User: A tryptophan stands out at the site of interest on my target, the molybdopterin synthase subunit MoaD from Micromonosporaceae.

The target sequence is: MVTVLLSAGWAHRGQRRFVCPEGTVRDIIREFVATYPAYRRRLLDSAGEPLTYYNVYLDGVLVENADRARVWVGSDSTVAIVPPLAGG

My starting nanobody is: EVQLVESGGGLVQPGGSLTLSCAASGFTVSDYGMAWYRQAPGKKRELVAGIATDGRTKYDDSVKGRFTISRDNAKNSVYLQMNSLRAEDTAVYYCARPRSRRDPGELQVWGQGTLVTVSS

The two are predicted to dock like this:
């Protein structure tokens, strides 16, 4: 299983950590939204593809937007979704 | 110590089939997600297929329905069955153990690669 980690400002009732099945970064974001539809407009465009305004880190390493469908995330890894205002 | 060894590549005509094998040593494949990648000349290495620790599989859209990833835990091995091969499938294929936080400091492990050439 993979951990999805949201920024503190996106937490609902303090929950920042979520568990999703293994897959590509794209698959994980889409599965996360399928489980938690309240995040759909924040994370996916109208076609169901991850939006590009936020950054995604795999175990602390930035995943480029173009690579989100190409990076397989293994078990026990963390996918962090970070708004652009969190970066300097 | 930790090693992945790919085999089974070769020259094949379009429409043909190949089975790639990945023998792992130094770790147990069932404890990790495993994946196959490929790299064509002049292109980035791209994901082809992955198999999760629980056995769920995922495929790149370009290979869905044609390729099958599988795992044999008794042989500590991962396989890629490739059917209906096309010229665009020509690439060096790599077996990989993706990074995992279970072993902090563990890097993604790659094999040496095996060449698949699809040519008439």
């Amino acid at each position: 299983m993979v951990t999805v980690l949201l920024s503190a400002g996106w937490a609902h009732r303090g929950q920042r950590r979520f568990v999703c099945p293994e897959g590509t970064v794209r698959d994980i974001i889409r599965e996360f939204v399928a489980t938690y539809p309240a995040y759909r407009r924040r994370l996916l465009d109208s076609a169901g593809e991850p939006l590009t305004y936020y950054n995604v880190y795999l175990d602390g390493v930035l995943v480029e937007n173009a690579d989100r469908a190409r990076v397989w995330v293994g078990s026990d890894s963390t996918v962090a979704i970070v708004p652009p205002l969190a970066g300097g | 110590e930790v090693q992945l060894v790919e085999s089974g590549g070769g020259l094949v005509q379009p429409g043909g089939s190949l089975t790639l094998s990945c023998a792992a040593s130094g770790f147990t494949v069932s404890d990790y997600g495993m994946a196959w990648y490929r790299q064509a000349p002049g292109k980035k290495r791209e994901l082809v297929a992955g198999i999760a620790t629980d056995g769920r599989t995922k495929y790149d859209d370009s290979v869905k329905g044609r390729f099958t990833i599988s795992r044999d835990n008794a042989k500590n091995s991962v396989y890629l069955q490739m059917n209906s091969l096309r010229a665009e499938d020509t690439a060096v294929y790599y077996c990989a153990r993706p990074r995992s936080r279970r072993d902090p400091g563990e890097l993604q492990v790659w094999g040496q690669g095996t060449l698949v050439t699809v040519s008439s």

Advisor: Every structure and binding outcome here is computed, and none has experimental support. The starting nanobody, our first working design, has no reliable modelled placement on the target.

User: Could T53E weaken the interaction?

Advisor: Yes, it is predicted to weaken it. With either threonine or glutamate at this CDR2 position the binder finds no convincing pose, so contacts offer no explanation.

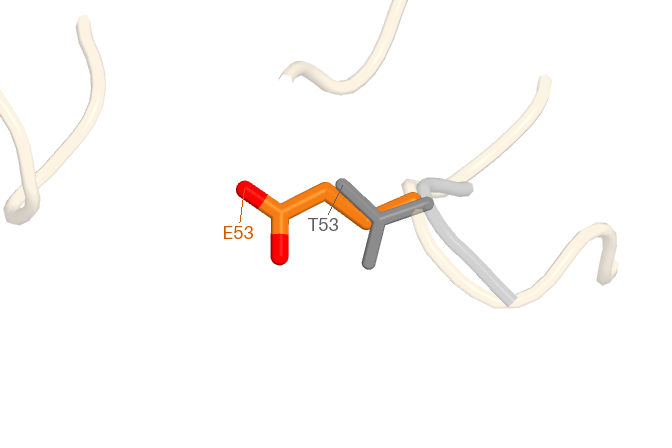
T53E has no target residue near enough to draw; close-ups show old side chains in gray, new ones in orange and target residues in blue. Throughout, dashed lines are the polar contacts of just the one model drawn; the discussion ignores those that don't recur across predictions.

User: What's the binding verdict on L107F?

Advisor: Favorable: stronger predicted binding. A well-defined pose appears, with Phe107 in CDR3 resting against the target's Leu58, Val61, Val63 and Val71. The broad ring probably covers this hydrophobic patch better than leucine does. This becomes the working design.

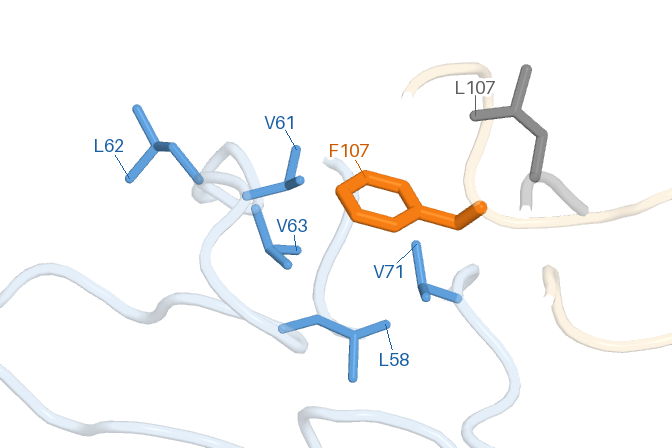
L107F is shown with target Leu58, Val61, Val63 and Val71.

User: What consequence does R99W have?

Advisor: Predicted binding becomes weaker. Arg99 in CDR3 hydrogen-bonds to the backbone of target Leu58, and with tryptophan the pose turns uncertain. A rigid ring may be unable to reproduce that bond.

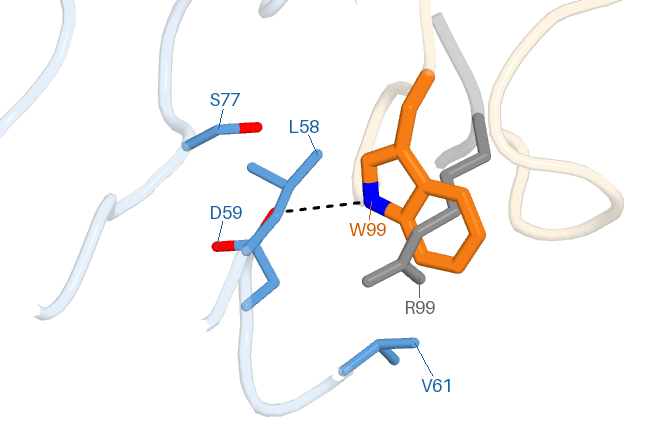
R99W is shown with target Leu58, Asp59, Val61 and Ser77.

User: If I introduce R56K+F107I+Q108V, what happens?

Advisor: Expected binding drops sharply, and no reliable pose remains. In the working design, Arg56 in CDR2 grazes target Pro21, Phe107 covers the hydrophobic patch, and Gln108 in CDR3 hydrogen-bonds to the backbone of target Trp72. The blame cannot be assigned to one mutation.

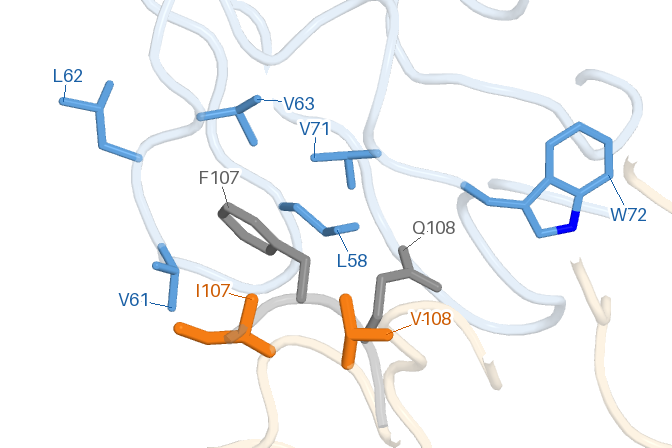
F107I and Q108V are shown with target Leu58, Val61, Val63, Val71 and Trp72.

User: For the Q108W variant, which way does binding move?

Advisor: Steeply downward, in the prediction. Glutamine's bond to the target's Trp72 backbone gives way to an unsettled pose, perhaps because an indole is too bulky here.

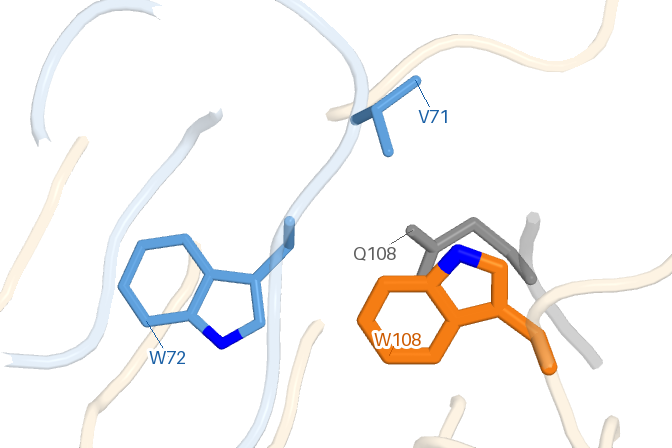
Q108W is shown with target Val71 and Trp72.

User: What's your best estimate: does R99L strengthen, weaken or preserve binding?

Advisor: Weakens, by this computed estimate. Leucine's side chain cannot donate arginine's hydrogen bond to target Leu58, which may be why the placement becomes doubtful.

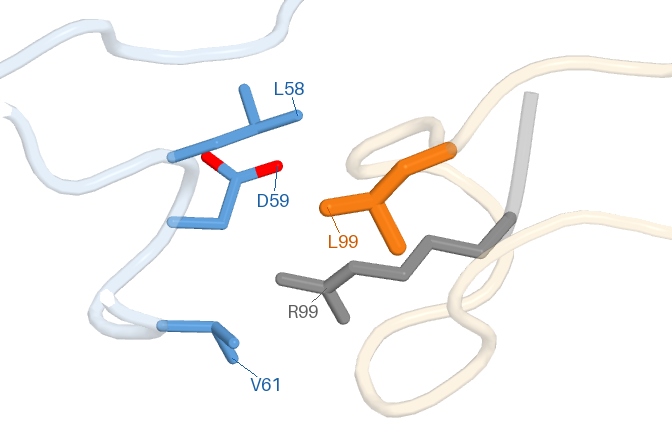
R99L is shown with target Leu58, Asp59 and Val61.

User: Could P98N weaken the interaction?

Advisor: Yes, it is expected to weaken it greatly. Pro98 lies against target Trp72 and Gly74, whereas the asparagine variant has no dependable pose. Proline plausibly supplies both a nonpolar surface and stiffness at the base of CDR3.

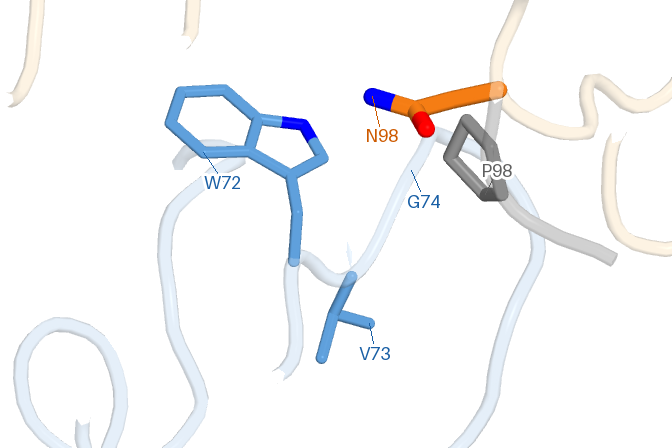
P98N is shown with target Trp72, Val73 and Gly74.

User: What's the verdict on D31N?

Advisor: Favorable: much stronger predicted binding. Asp31 in CDR1 has no stable target contact, and Asn31 only brushes target Ser75. Elsewhere, binder Lys58 gains packing against target Thr24, while binder Lys44 stops packing against target Arg70. Removing a negative charge near an acidic surface may help, but these contacts hardly explain so large a gain. D31N joins L107F in the working design.

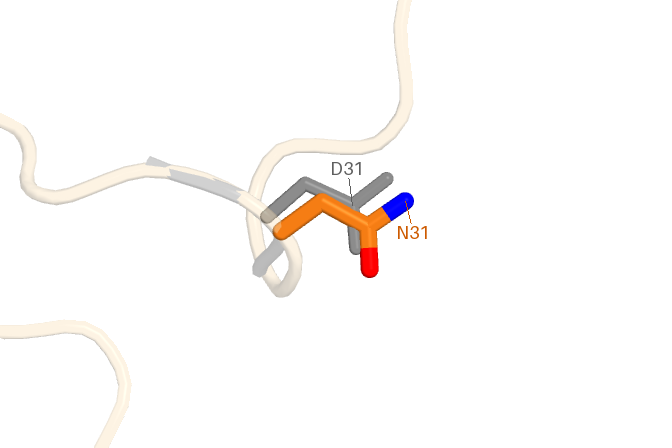
D31N is shown with no target residue close enough to draw.

User: What does I51L+A52H+K58Q do to binding?

Advisor: Modelled binding becomes much weaker. Within CDR2, position 51 still skims target Trp72, while His52 keeps alanine's contact with target Glu22, adds a bond to its backbone and reaches Trp72. Gln58 also touches Trp72, but trades lysine's salt bridge with target Asp27 for a hydrogen bond and leaves target Thr24. Binder Ala35 loses its packing on Trp72, and binder Thr53 its backbone bond to Glu22. Crowding or the lost charge pair could be responsible, but neither is isolated.

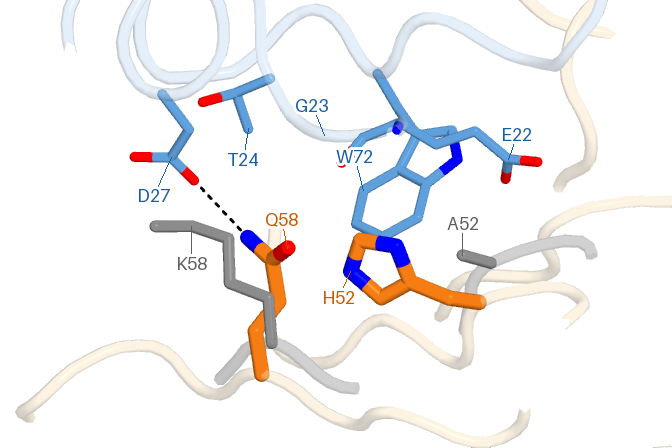
K58Q and A52H are shown with target Glu22, Thr24, Asp27 and Trp72.

User: Suppose I introduce E106P. What happens?

Advisor: Predicted binding decreases greatly. Neither residue at this CDR3 position contacts the target steadily, so proline may act by reshaping the loop. Binder Arg99 and Arg102 gain salt bridges to target Asp59 and Asp76, but binder Ala35, Arg56 and Lys58 lose contacts with target Trp72, Glu22 and Thr24, respectively. New salt bridges need not mean a better interface.

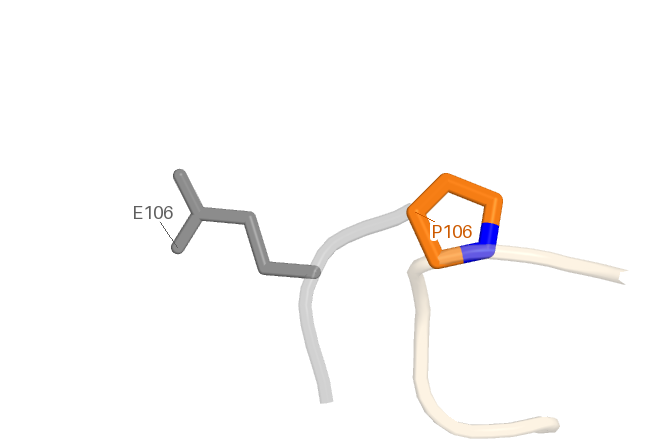
E106P is shown with no target residue within drawing range.

User: Which direction does binding take with D103E+F107L+Q108L?

Advisor: Downward: predicted binding deteriorates. In CDR3, position 103 still has no steady partner, Leu107 misses target Val63, and Leu108 replaces the backbone bond to target Trp72 with a glancing touch. Binder Arg101 gains a bond to the backbone of target Asp76. Thinner coverage of the hydrophobic patch is one possible cause.

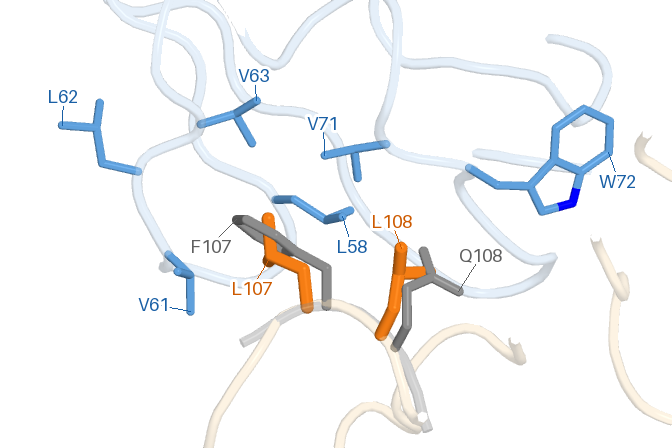
F107L and Q108L are shown with target Leu58, Val61, Val63, Val71 and Trp72.

User: Would you estimate that D54R strengthens, weakens or preserves binding?

Advisor: Roughly preserves it, by this prediction. Either residue at this CDR2 position only grazes target Glu22. Binder Arg56 exchanges its bond to the Glu22 backbone for a salt bridge with target Glu31, and binder Thr53 loses packing on Glu22. These changes may cancel, and the working design keeps Asp54.

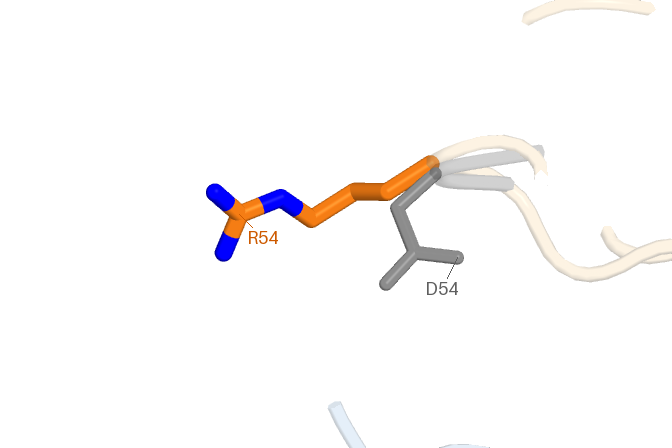
D54R is shown with no target residue near enough to include.

User: Could F107L alone weaken the interaction?

Advisor: Yes, a large weakening is predicted. Without the ring on the target's hydrophobic patch, the pose is no longer trustworthy. Leucine does keep a pose alongside D103E+Q108L, which suggests that those mutations partly compensate.

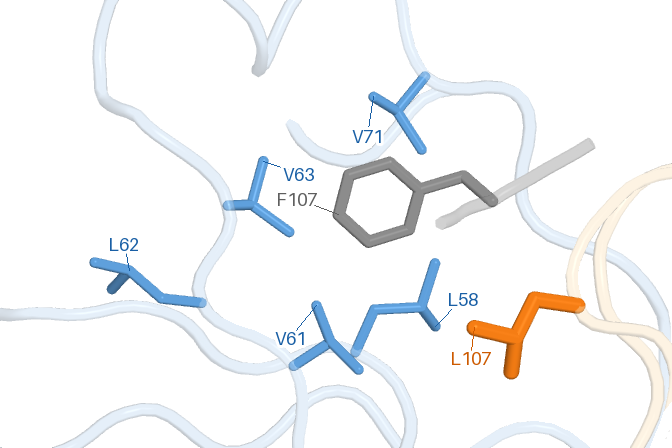
F107L is shown with target Leu58, Val61, Val63 and Val71.

User: What's the verdict on M34I+T53K+K58N?

Advisor: Unfavorable: far weaker predicted binding, with no settled pose. In the working design, Met34 in CDR1 only brushes target Trp72, but Thr53 hydrogen-bonds to target Glu22 and Lys58 pairs with target Asp27. Losing those polar anchors is a plausible cause, though the mutations are not separated.

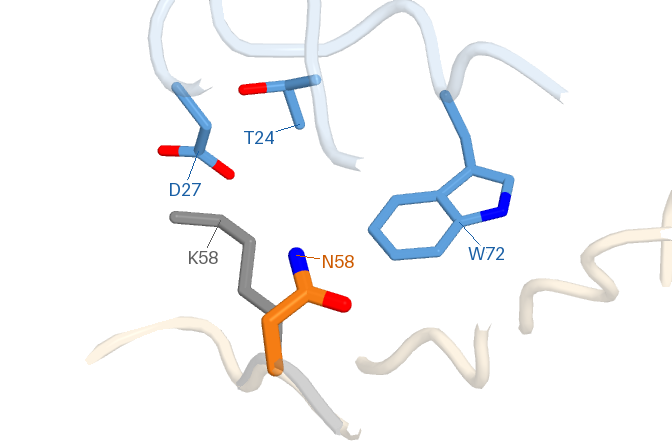
K58N is shown with target Thr24, Asp27 and Trp72.

User: What follows from A35I+D103E+Q108L?

Advisor: Predicted binding becomes stronger. Ile35 in CDR1 meets target Trp72 as alanine does, and may bury more of its ring. Position 103 remains without a steady contact, Leu108 gives up glutamine's bond to the Trp72 backbone for a light touch, and binder Tyr37 also loses its bond to that backbone. No single mutation can take the credit, and all three enter the working design.

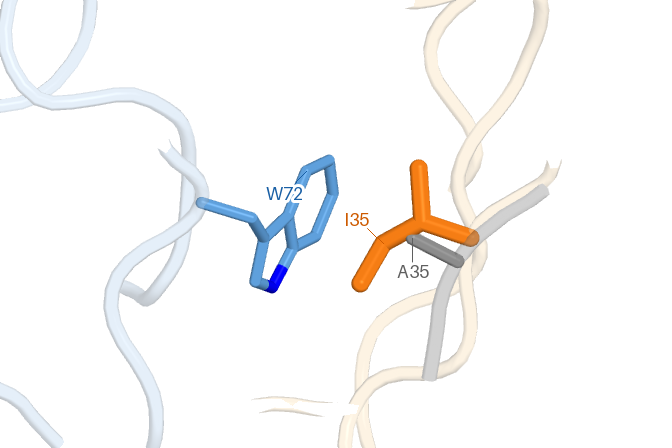
A35I is shown with target Trp72.

User: What happens if I add G105R?

Advisor: Expected binding decreases. Neither glycine nor arginine holds a target contact here, so contacts don't explain it. CDR3 may need glycine's backbone freedom.

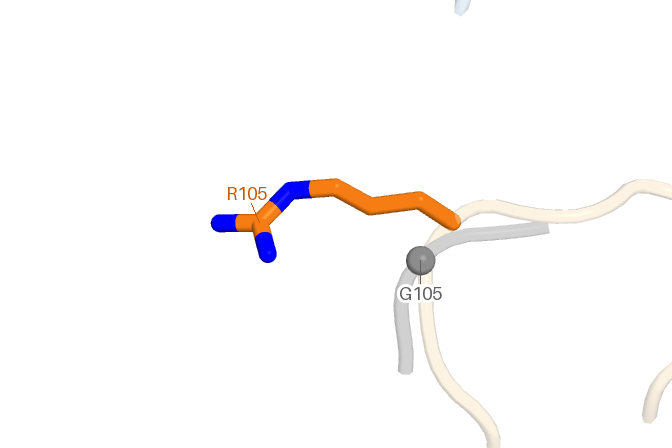
G105R is shown with no target residue close enough to appear.

User: And which way does R99L move binding in this background?

Advisor: Downward: modelled binding deteriorates. Binder Arg99 now only skims target Asp59 and Val61, and leucine makes no lasting contact. A positive charge near Asp59 may be useful even without a firm bond.

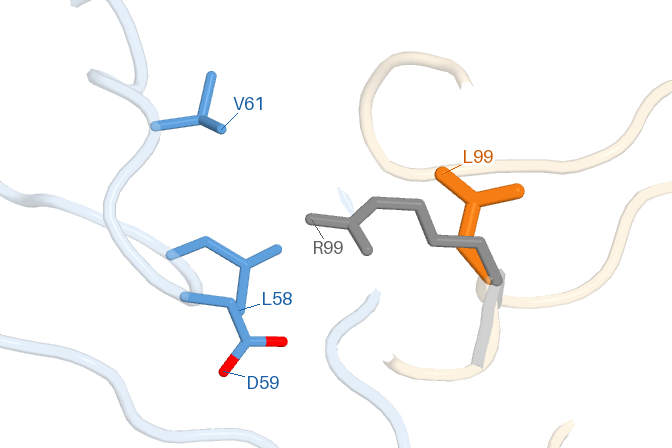
R99L is shown beside target Leu58, Asp59 and Val61.

User: Which design comes out best?

Advisor: The one carrying D31N+A35I+D103E+L107F+Q108L. It has a confidently modelled interface and is predicted to bind far better than the start.

Its sequence is: EVQLVESGGGLVQPGGSLTLSCAASGFTVSNYGMIWYRQAPGKKRELVAGIATDGRTKYDDSVKGRFTISRDNAKNSVYLQMNSLRAEDTAVYYCARPRSRREPGEFLVWGQGTLVTVSS

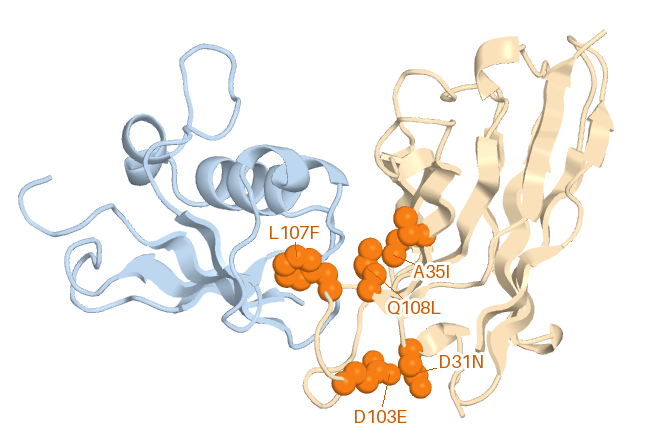
The whole complex shows the target in pale blue and the binder in pale orange, with side chains that differ from the start as orange spheres.

User: So what does this target want from a binder?

Advisor: The predictions favor hydrophobic packing bordered by polar anchors. The clearest preference is for an aromatic Phe107 across target Leu58, Val61, Val63 and Val71. They also favor Pro98 against target Gly74 and a nonpolar residue at binder position 35 against target Trp72, although Ile35 is supported only together with Glu103 and Leu108.

Around that core, the best model has binder Thr53 hydrogen-bonding to target Glu22, binder Lys58 pairing with target Asp27, and the framework's Tyr37 and Glu46 holding target Arg70. Neutral Asn31, positive Arg99 and flexible Gly105 are preferred in the binder despite little or no direct contact.

The predictions disfavor shrinking Phe107 to leucine, putting tryptophan at 108 or proline at 106, replacing Pro98 with asparagine, and making position 99 hydrophobic. Both combinations that replace Lys58 also fare badly, so its charge is best kept.